# Tuning an antibody Fv against a UreE-like protein

A lysine on one strand of the target met two aspartates of the starting antibody, making it the most distinctive residue of the site. The target was a urease accessory protein UreE-like protein from Chthoniobacter, possibly just one domain of it. All structures and binding outcomes here were computational estimates, and none was measured.

Target sequence: MELIYHALSEQPESLPVLRIPVERLTLAKRRWRGVAEDGQEFGFDLETPLADGAAVFQSEVAVYVLAQKYEPVLEVRTSECGVRNGGDAARLGWMIGNLHFQIEIVEDVVRVMDDPAVRQLFEREGIIYSACKRVFHPLSGGHRH

Starting Fv: VH: EVQLQESGPSLVKPSQTLSLTCSVTGDRVNKEEWSWIRKFPGNKLEYMGYIDYDGDTYYHPSLKSRISITRDTSKNQYYLQLNSVTTEDTATYYCASDDELVWGAGTTVTVSS VL: DIVLTQSPATLSVTPGDSVSLSCRASQSVALHLHWYQQKSHESPRLLIKYATILDSGIPSRFSGSGSGTDFTLSINSVETEDFGMYFCQQDYSSPYTFGGGTKLEIK

Computed backbone of the complex, before any changes:
């Protein structure tokens, strides 16, 4: 098991990439364990959490990078889906926030975790949504004192 | 623009395995949910199953014991394998993108002695 | 399984007529109902997605309405190119299912 204390300062571009799959909530931790695609085990003991895509280890034959796993989400394309203007888009975000769910915004798509409460909200409001899997990077509004 | 094209045999004998290939252009086979659908004589459609981003599969319960959907990301293709076919498996087979709701041209497979 | 029942099974009309095709679901599919057209020897062509959204390139004489369990595809002033099969599909709940189809034919 290789121990990781920080990301690599430089990422080699000539070596093959092997991925270390990790759940979003695990990636946010400072201490966790992962297994790469080739079975190589890693232990993480970090001062700060690493980002999705961070390069963390280089062997003679590969560079190992963090790869956040896909997870179930709901998506609303605001240009198509019962959202007629900027005010409607703002109200959508406000309603999701009132349920205490985080969102990600990618171009004209609002993305939120797939949860029955969110499905019920969308269906009640006549909002068209797609259920799919994505690498989910919600907006961070967290503050700790 | 996503395009899909089915290929494979048009005739398969009963008890053999039906194997079809879907070639995808305009997107990557590991970036969407990709399905197989078949249309029986008499215009009945059946959603057979899919393979998703992570390679996870879903199969219709009635087919679960004999169906396999796989992919090859280097060739940008995904595959249908249906074991132990009978004449009741005679149909036109389509591959489709579930996200784009786009279908291939279809390939007719007859199961006959 | 969610059963989609399309009616009528066959609809005979003269070009220029306006028609409505019905799709009824055995339980709610919310807005997750899509309409396809299939002409002889062709693959299905998406017309309407999510009950009401006209797909790109589809003539405006096509429209969709409904939610939950009752859905309608409307064709205002049928043209000769519109004759063929029409299917509804739900992707709200697995297994995903199709209706039995409505054949639109010339009177």
């Amino acid at each position: 098991m290789e121990l990781i204390y920080h990301a690599l300062s430089e990422q080699p571009e000539s070596l093959p990439v092997l991925r270390i799959p990790v759940e979003r909530l695990t990636l946010a931790k400072r201490r966790w364990r992962g297994v790469a695609e080739d079975g190589q085990e890693f232990g993480f003991d970090l001062e700060t959490p690493l980002a999705d895509g961070a390069a963390v280890f280089q062997s003679e034959v590969a560079v190992y990078v963090l790869a956040q796993k896909y997870e179930p989400v709901l998506e609303v394309r605001t240009s198509e889906c019962g959202v007629r203007n900027g005010g409607d888009a703002a109200r959508l975000g406000w309603m999701i926030g009132n349920l205490h769910f985080q969102i990600e915004i990618v171009e004209d798509v609002v993305r939120v975790m797939d949860d029955p409460a969110v499905r019920q909200l969308f269906e009640r409001e006549g909002i068209i949504y797609s259920a799919c899997k994505r690498v989910f990077h919600p907006l961070s509004g967290g503050h700790r004192h | 623009e996503v395009q899909l094209q089915e290929s494979g045999p048009s005739l398969v004998k009963p008890s053999q395995t039906l194997s079809l290939t879907c070639s995808v252009t305009g997107d990557r086979v590991n970036k969407e949910e990709w399905s197989w659908i078949r249309k029986f004589p008499g215009n009945k459609l059946e959603y057979m199953g899919y393979i998703d981003y992570d390679g996870d599969t879903y199969y219709h319960p009635s087919l679960k014991s004999r169906i396999s959907i796989t992919r090859d990301t280097s060739k940008n293709q995904y595959y249908l394998q249906l074991n132990s076919v009978t004449t009741e498996d005679t149909a036109t087979y389509y591959c489709a993108s579930d996200d784009e709701l786009v279908w291939g041209a279809g390939t007719t497979v007859t199961v006959s002695s | 399984d969610i059963v989609l029942t399309q009616s009528p099974a066959t609809l005979s009309v003269t070009p220029g007529d306006s028609v409505s095709l019905s799709c009824r679901a055995s339980q709610s599919v919310a807005l997750h109902l899509h309409w396809y057209q299939q002409k002889s020897h062709e693959s299905p062509r998406l017309l309407i997605k999510y009950a009401t959204i006209l797909d790109s390139g589809i003539p405006s004489r096509f429209s969709g309405s409904g939610s939950g369990t009752d859905f309608t595809l409307s064709i205002n002033s049928v043209e000769t190119e519109d004759f063929g099969m029409y299917f509804c599909q739900q992707d709200y709940s697995s297994p995903y299912t199709f209706g039995g189809g409505t054949k639109l034919e010339i009177k």

H: and L: mark the antibody's heavy and light chains, and unprefixed residues belong to the target. Numbering is sequential along each chain.

The heavy chain faced Lys133 and the loop residue Tyr70. The light chain covered loop residues Ile128 and Tyr129 and reached two helical acids, Glu80 and Glu123. Each candidate was built on, and compared with, the best design so far.

## The contacts at Lys133, Glu123 and Ile128

H:D52G with L:Y92V appeared to impair predicted binding. H:Asp52 had formed a salt bridge with Lys133, while L:Tyr92 had lain against Glu123 and hydrogen-bonded to it. Neither glycine nor valine can supply those polar interactions, and the candidate could not be placed reliably on the target. Either loss could have been responsible.

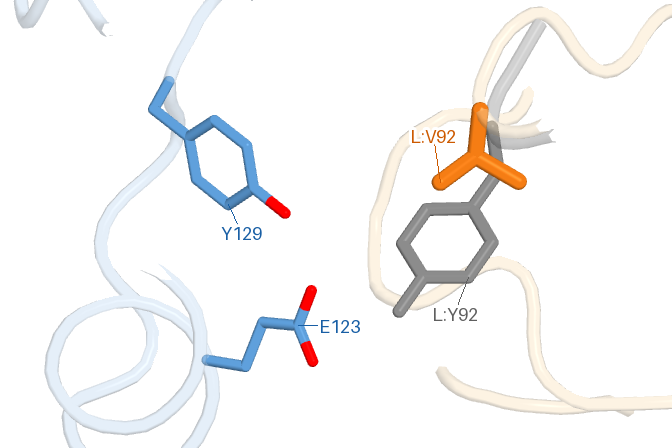
L:Y92V overlaid on the earlier pose near Glu123 and Tyr129, with the old side chain gray, the new one orange and target residues blue. Here and below, any dashes link polar atoms that lie close in one sampled model; some don't hold up in repeat predictions, and the text doesn't count them.

L:I53T with L:D55H probably weakened binding, according to the model. L:Ile53 had rested against Glu80 and Ile128, whereas L:Asp55 had no lasting target contact. The candidate's pose was uncertain. Threonine offers less nonpolar surface than isoleucine, a plausible cost, though the histidine may also have mattered.

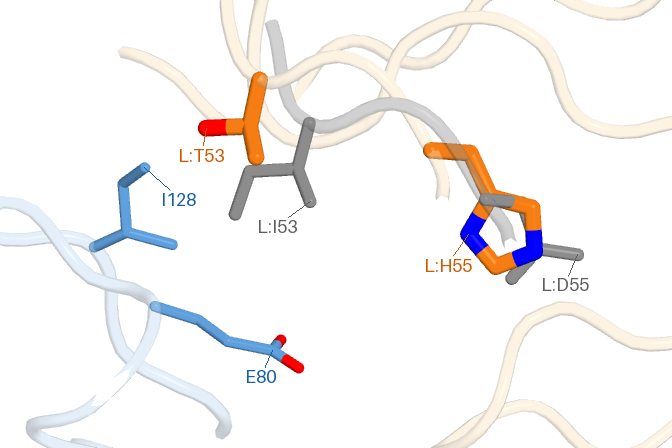
L:I53T and L:D55H, shown with Glu80 and Ile128.

Under L:Y92R, predicted affinity moved upward. The tyrosine's hydrogen bond to Glu123 gave way to an arginine salt bridge, suggesting that this acid preferred a positively charged partner. The gain came even though L:Ile53 lost touch with Glu80. This candidate became the best design so far.

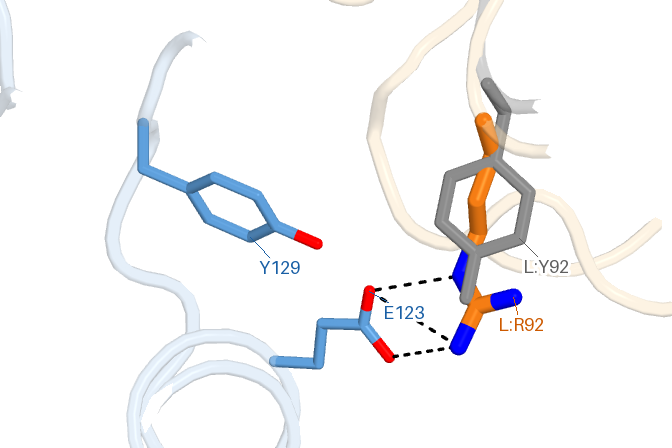
L:Y92R, shown with Glu123 and Tyr129.

L:I53M appeared to impair modelled binding severely. The isoleucine had been leaning on Ile128, and with methionine no dependable pose emerged. Both are hydrophobic, so shape may have mattered: a compact, branched side chain might fit where a longer, flexible one does not.

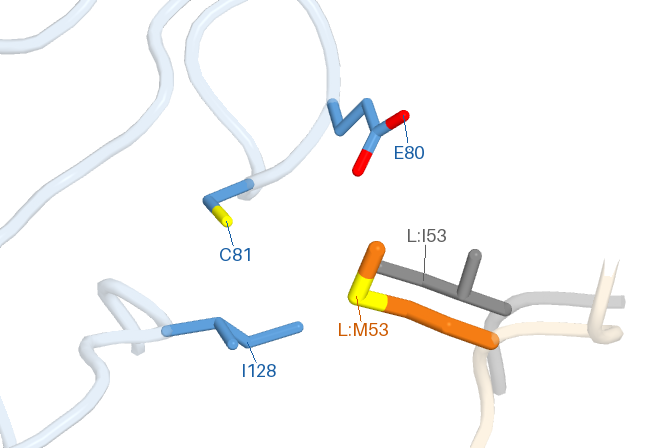
L:I53M, shown with Glu80, Cys81 and Ile128.

## The aromatic contacts and CDR-L3

H:Y53D with L:Y50R probably cost a great deal of predicted affinity. H:Tyr53 had packed against Tyr70, and L:Tyr50 against Ile128. The model could not settle on a pose. Trading rings for charges likely suited these largely nonpolar contacts poorly, but the two effects could not be separated.

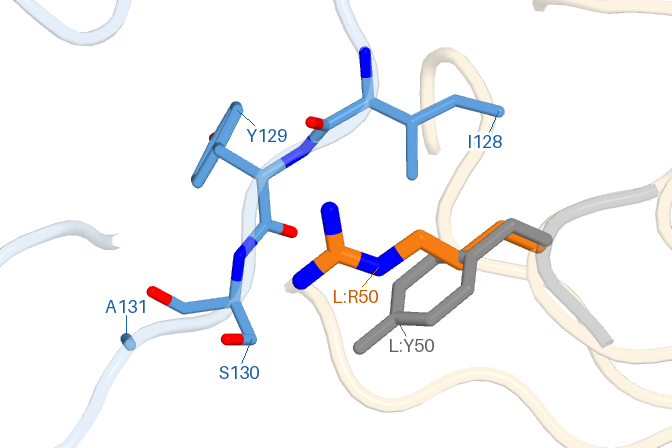
L:Y50R overlaid on the earlier pose beside Ile128, Tyr129 and Ser130.

Under L:R92L, computed affinity fell sharply. Leucine could not keep the arginine's salt bridge with Glu123, and the complex became uncertain. Together with the tyrosine and valine versions, this suggested that the position needed a polar group able to reach the acid.

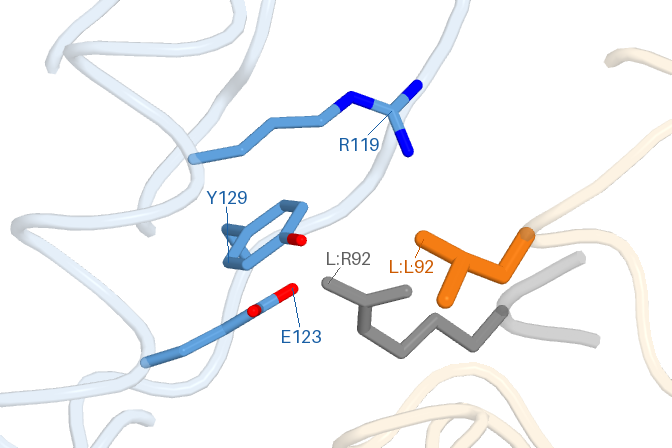
L:R92L, shown with Arg119, Glu123 and Tyr129.

L:H32N appeared to do major harm to predicted binding. L:His32 had sat against Tyr129 and, in the starting design, had also hydrogen-bonded to its backbone. No trustworthy pose was found with asparagine. An amide can still form hydrogen bonds, so the missing ring was a likely explanation.

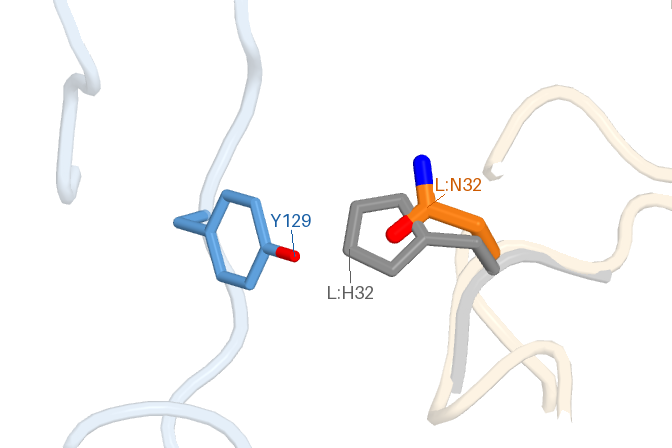
L:H32N overlaid on the earlier pose beside Tyr129.

## CDR-H1, CDR-H3 and the light-chain patch

H:N30T with H:D99E probably improved binding, by the model's estimate. H:Asn30 had made no steady contact, and the threonine just grazed Tyr70. H:Asp99 had only brushed Cys132 and Arg134, but glutamate, one methylene longer, formed a salt bridge with Arg134. Elsewhere, L:Tyr50 gained contact with Ser130 and L:Ile53 returned to Glu80. Extra reach was an appealing explanation, though neither replacement was tested alone. Both were carried forward alongside L:Arg92.

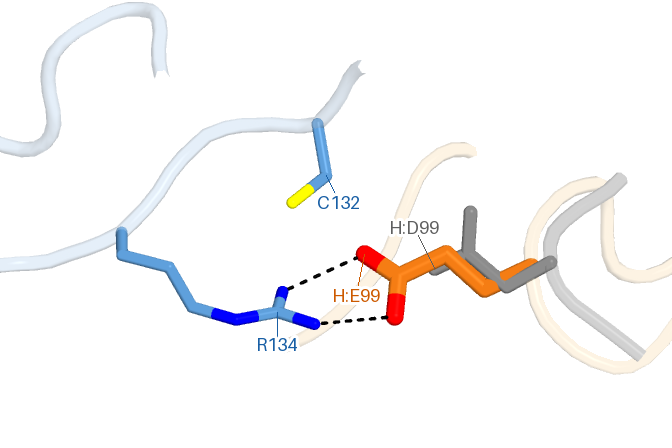
H:D99E, shown with Cys132 and Arg134.

Under L:A30N with L:H32S, predicted affinity dropped steeply. L:Ala30 had nestled against Glu123, while L:His32 had touched Tyr129 and hydrogen-bonded to its backbone. The candidate had no convincing pose. Since replacing the histidine alone had already been costly, losing its ring may have sufficed, leaving the effect of L:Asn30 unknown.

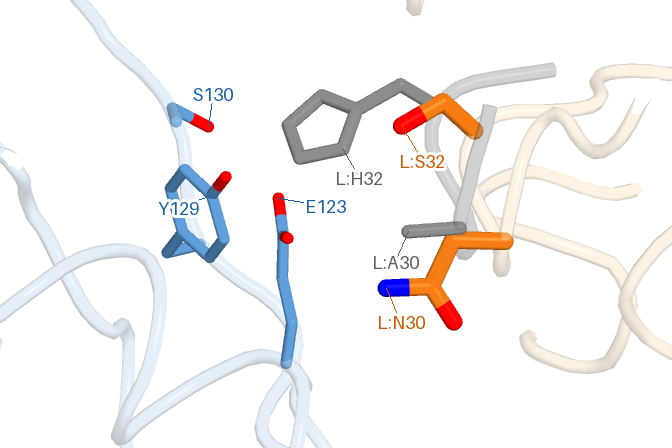
L:A30N and L:H32S, shown with Glu123, Tyr129 and Ser130.

H:E99D with L:L31Y appeared to weaken computed binding greatly. H:Glu99 had paired with Arg134 and L:Leu31 had lain against Ile128, but the new arrangement could not be determined. The shorter acid may have fallen short of the arginine, and tyrosine may have crowded the loop. Aspartate had been compatible with earlier poses, casting some suspicion on the tyrosine.

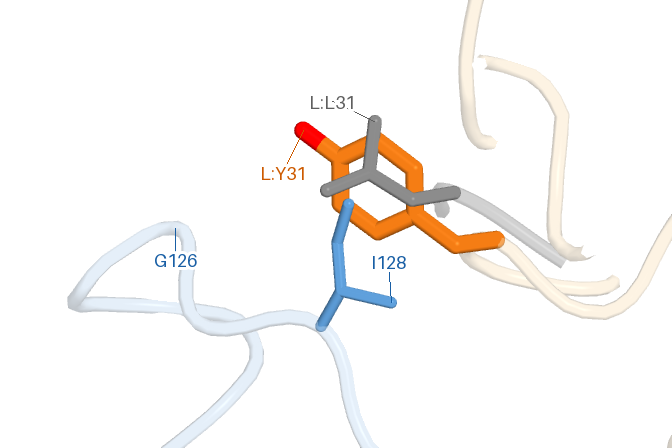
L:L31Y, shown with Gly126 and Ile128.

L:T52K probably made little difference to predicted binding. The threonine had only skimmed Ile128, the lysine found no steady partner, and L:Tyr50 lost its contact with Ser130. The position seemed peripheral, and the replacement was not kept.

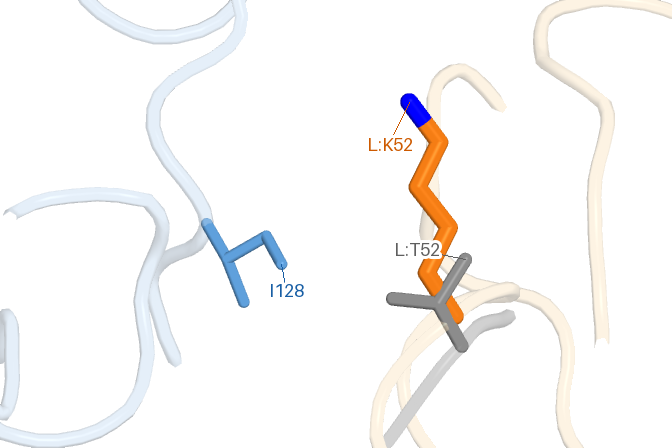
L:T52K, shown with Ile128.

Under H:R28S with H:E32D, predicted affinity rose substantially. Neither CDR-H1 position made steady target contact before or after, so direct contacts did not explain the gain. The loop's shape may have changed, or removing an arginine may have eased the approach to Lys133 and Arg134, but both ideas were speculative. The pair joined the best design so far.

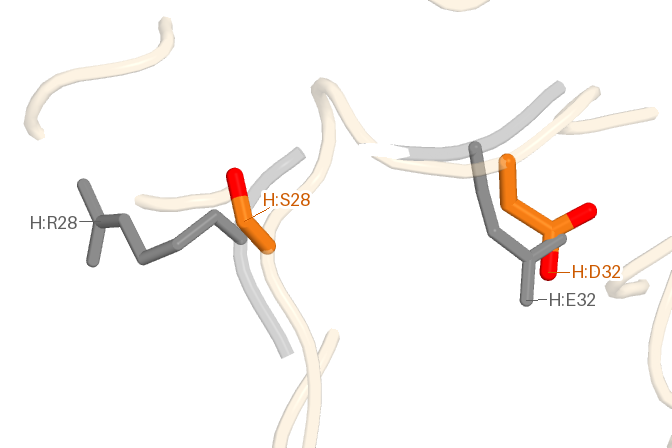
H:R28S and H:E32D, with no target residue close enough to be drawn.

## CDR-H2 and the neighbouring contacts

H:Y53N with L:A30L appeared to impair predicted binding heavily. By now H:Tyr53 spanned Tyr70, Cys132 and Lys133, and L:Ala30 still touched Glu123. The candidate could not be positioned with confidence. Asparagine would cover much less surface than tyrosine, while leucine might have been too bulky for the alanine's space. Either could have caused the decline.

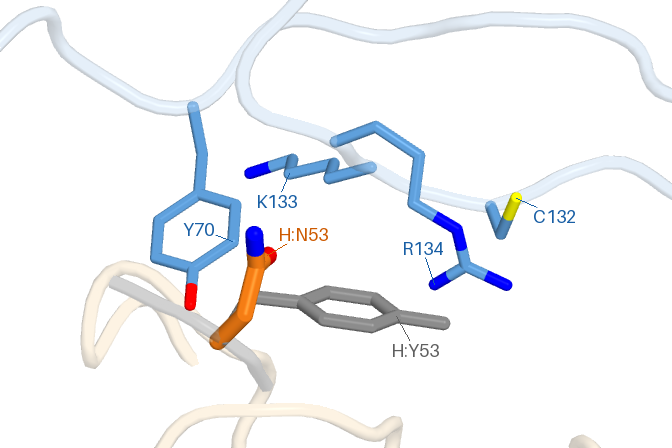
H:Y53N overlaid on the earlier pose beside Tyr70, Cys132, Lys133 and Arg134.

H:Y53R with H:D54F probably damaged binding badly, as modelled. It removed both the ring that lay across Tyr70, Cys132 and Lys133 and the acid through which H:Asp54 had paired with Lys133. Again the pose was unresolved. Adding positive charge while removing negative charge likely suited this basic strand poorly.

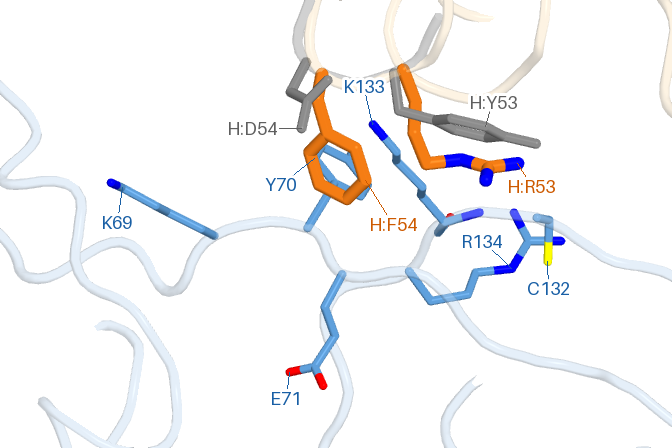
H:Y53R and H:D54F overlaid on the earlier pose near Tyr70, Cys132, Lys133 and Arg134.

## The whole interface

The best design overall carried H:R28S, H:N30T, H:E32D, H:D99E and L:Y92R. It was predicted to bind far better than the starting Fv, with moderate confidence in the modelled interface.

Final Fv: VH: EVQLQESGPSLVKPSQTLSLTCSVTGDSVTKDEWSWIRKFPGNKLEYMGYIDYDGDTYYHPSLKSRISITRDTSKNQYYLQLNSVTTEDTATYYCASDEELVWGAGTTVTVSS VL: DIVLTQSPATLSVTPGDSVSLSCRASQSVALHLHWYQQKSHESPRLLIKYATILDSGIPSRFSGSGSGTDFTLSINSVETEDFGMYFCQQDRSSPYTFGGGTKLEIK

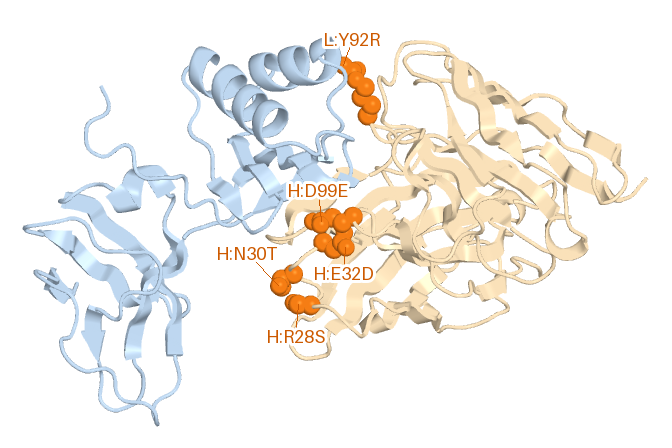
The final complex, with the target pale blue, the binder pale orange and side chains that differ from the start as orange spheres.

The predictions favored matching the target's charges. H:Asp52, H:Asp54 and H:Asp56 formed salt bridges with Lys133, and the longer H:Glu99 reached Arg134. The target's acids took basic partners: L:Arg92 for Glu123 and the framework residue L:Lys49 for Glu80.

The models also favored closely fitted rings and aliphatic side chains. H:Tyr53 covered Tyr70, Cys132 and Lys133, while L:His32 held Tyr129 through packing and a backbone hydrogen bond. L:Leu31, L:Tyr50 and L:Ile53 surrounded Ile128, and the small L:Ala30 sat against Glu123. In CDR-H1, the backbone of H:Thr30 hydrogen-bonded to Tyr70, and H:Ser28 with H:Asp32 was favored as a pair for unclear reasons.

The clearest things to avoid, from single replacements, were leucine at L:92, methionine at L:53 and asparagine at L:32. With the weaker evidence of paired replacements, the predictions also favored keeping both contact tyrosines and the acids around Lys133, and avoiding extra bulk at L:30 and L:31.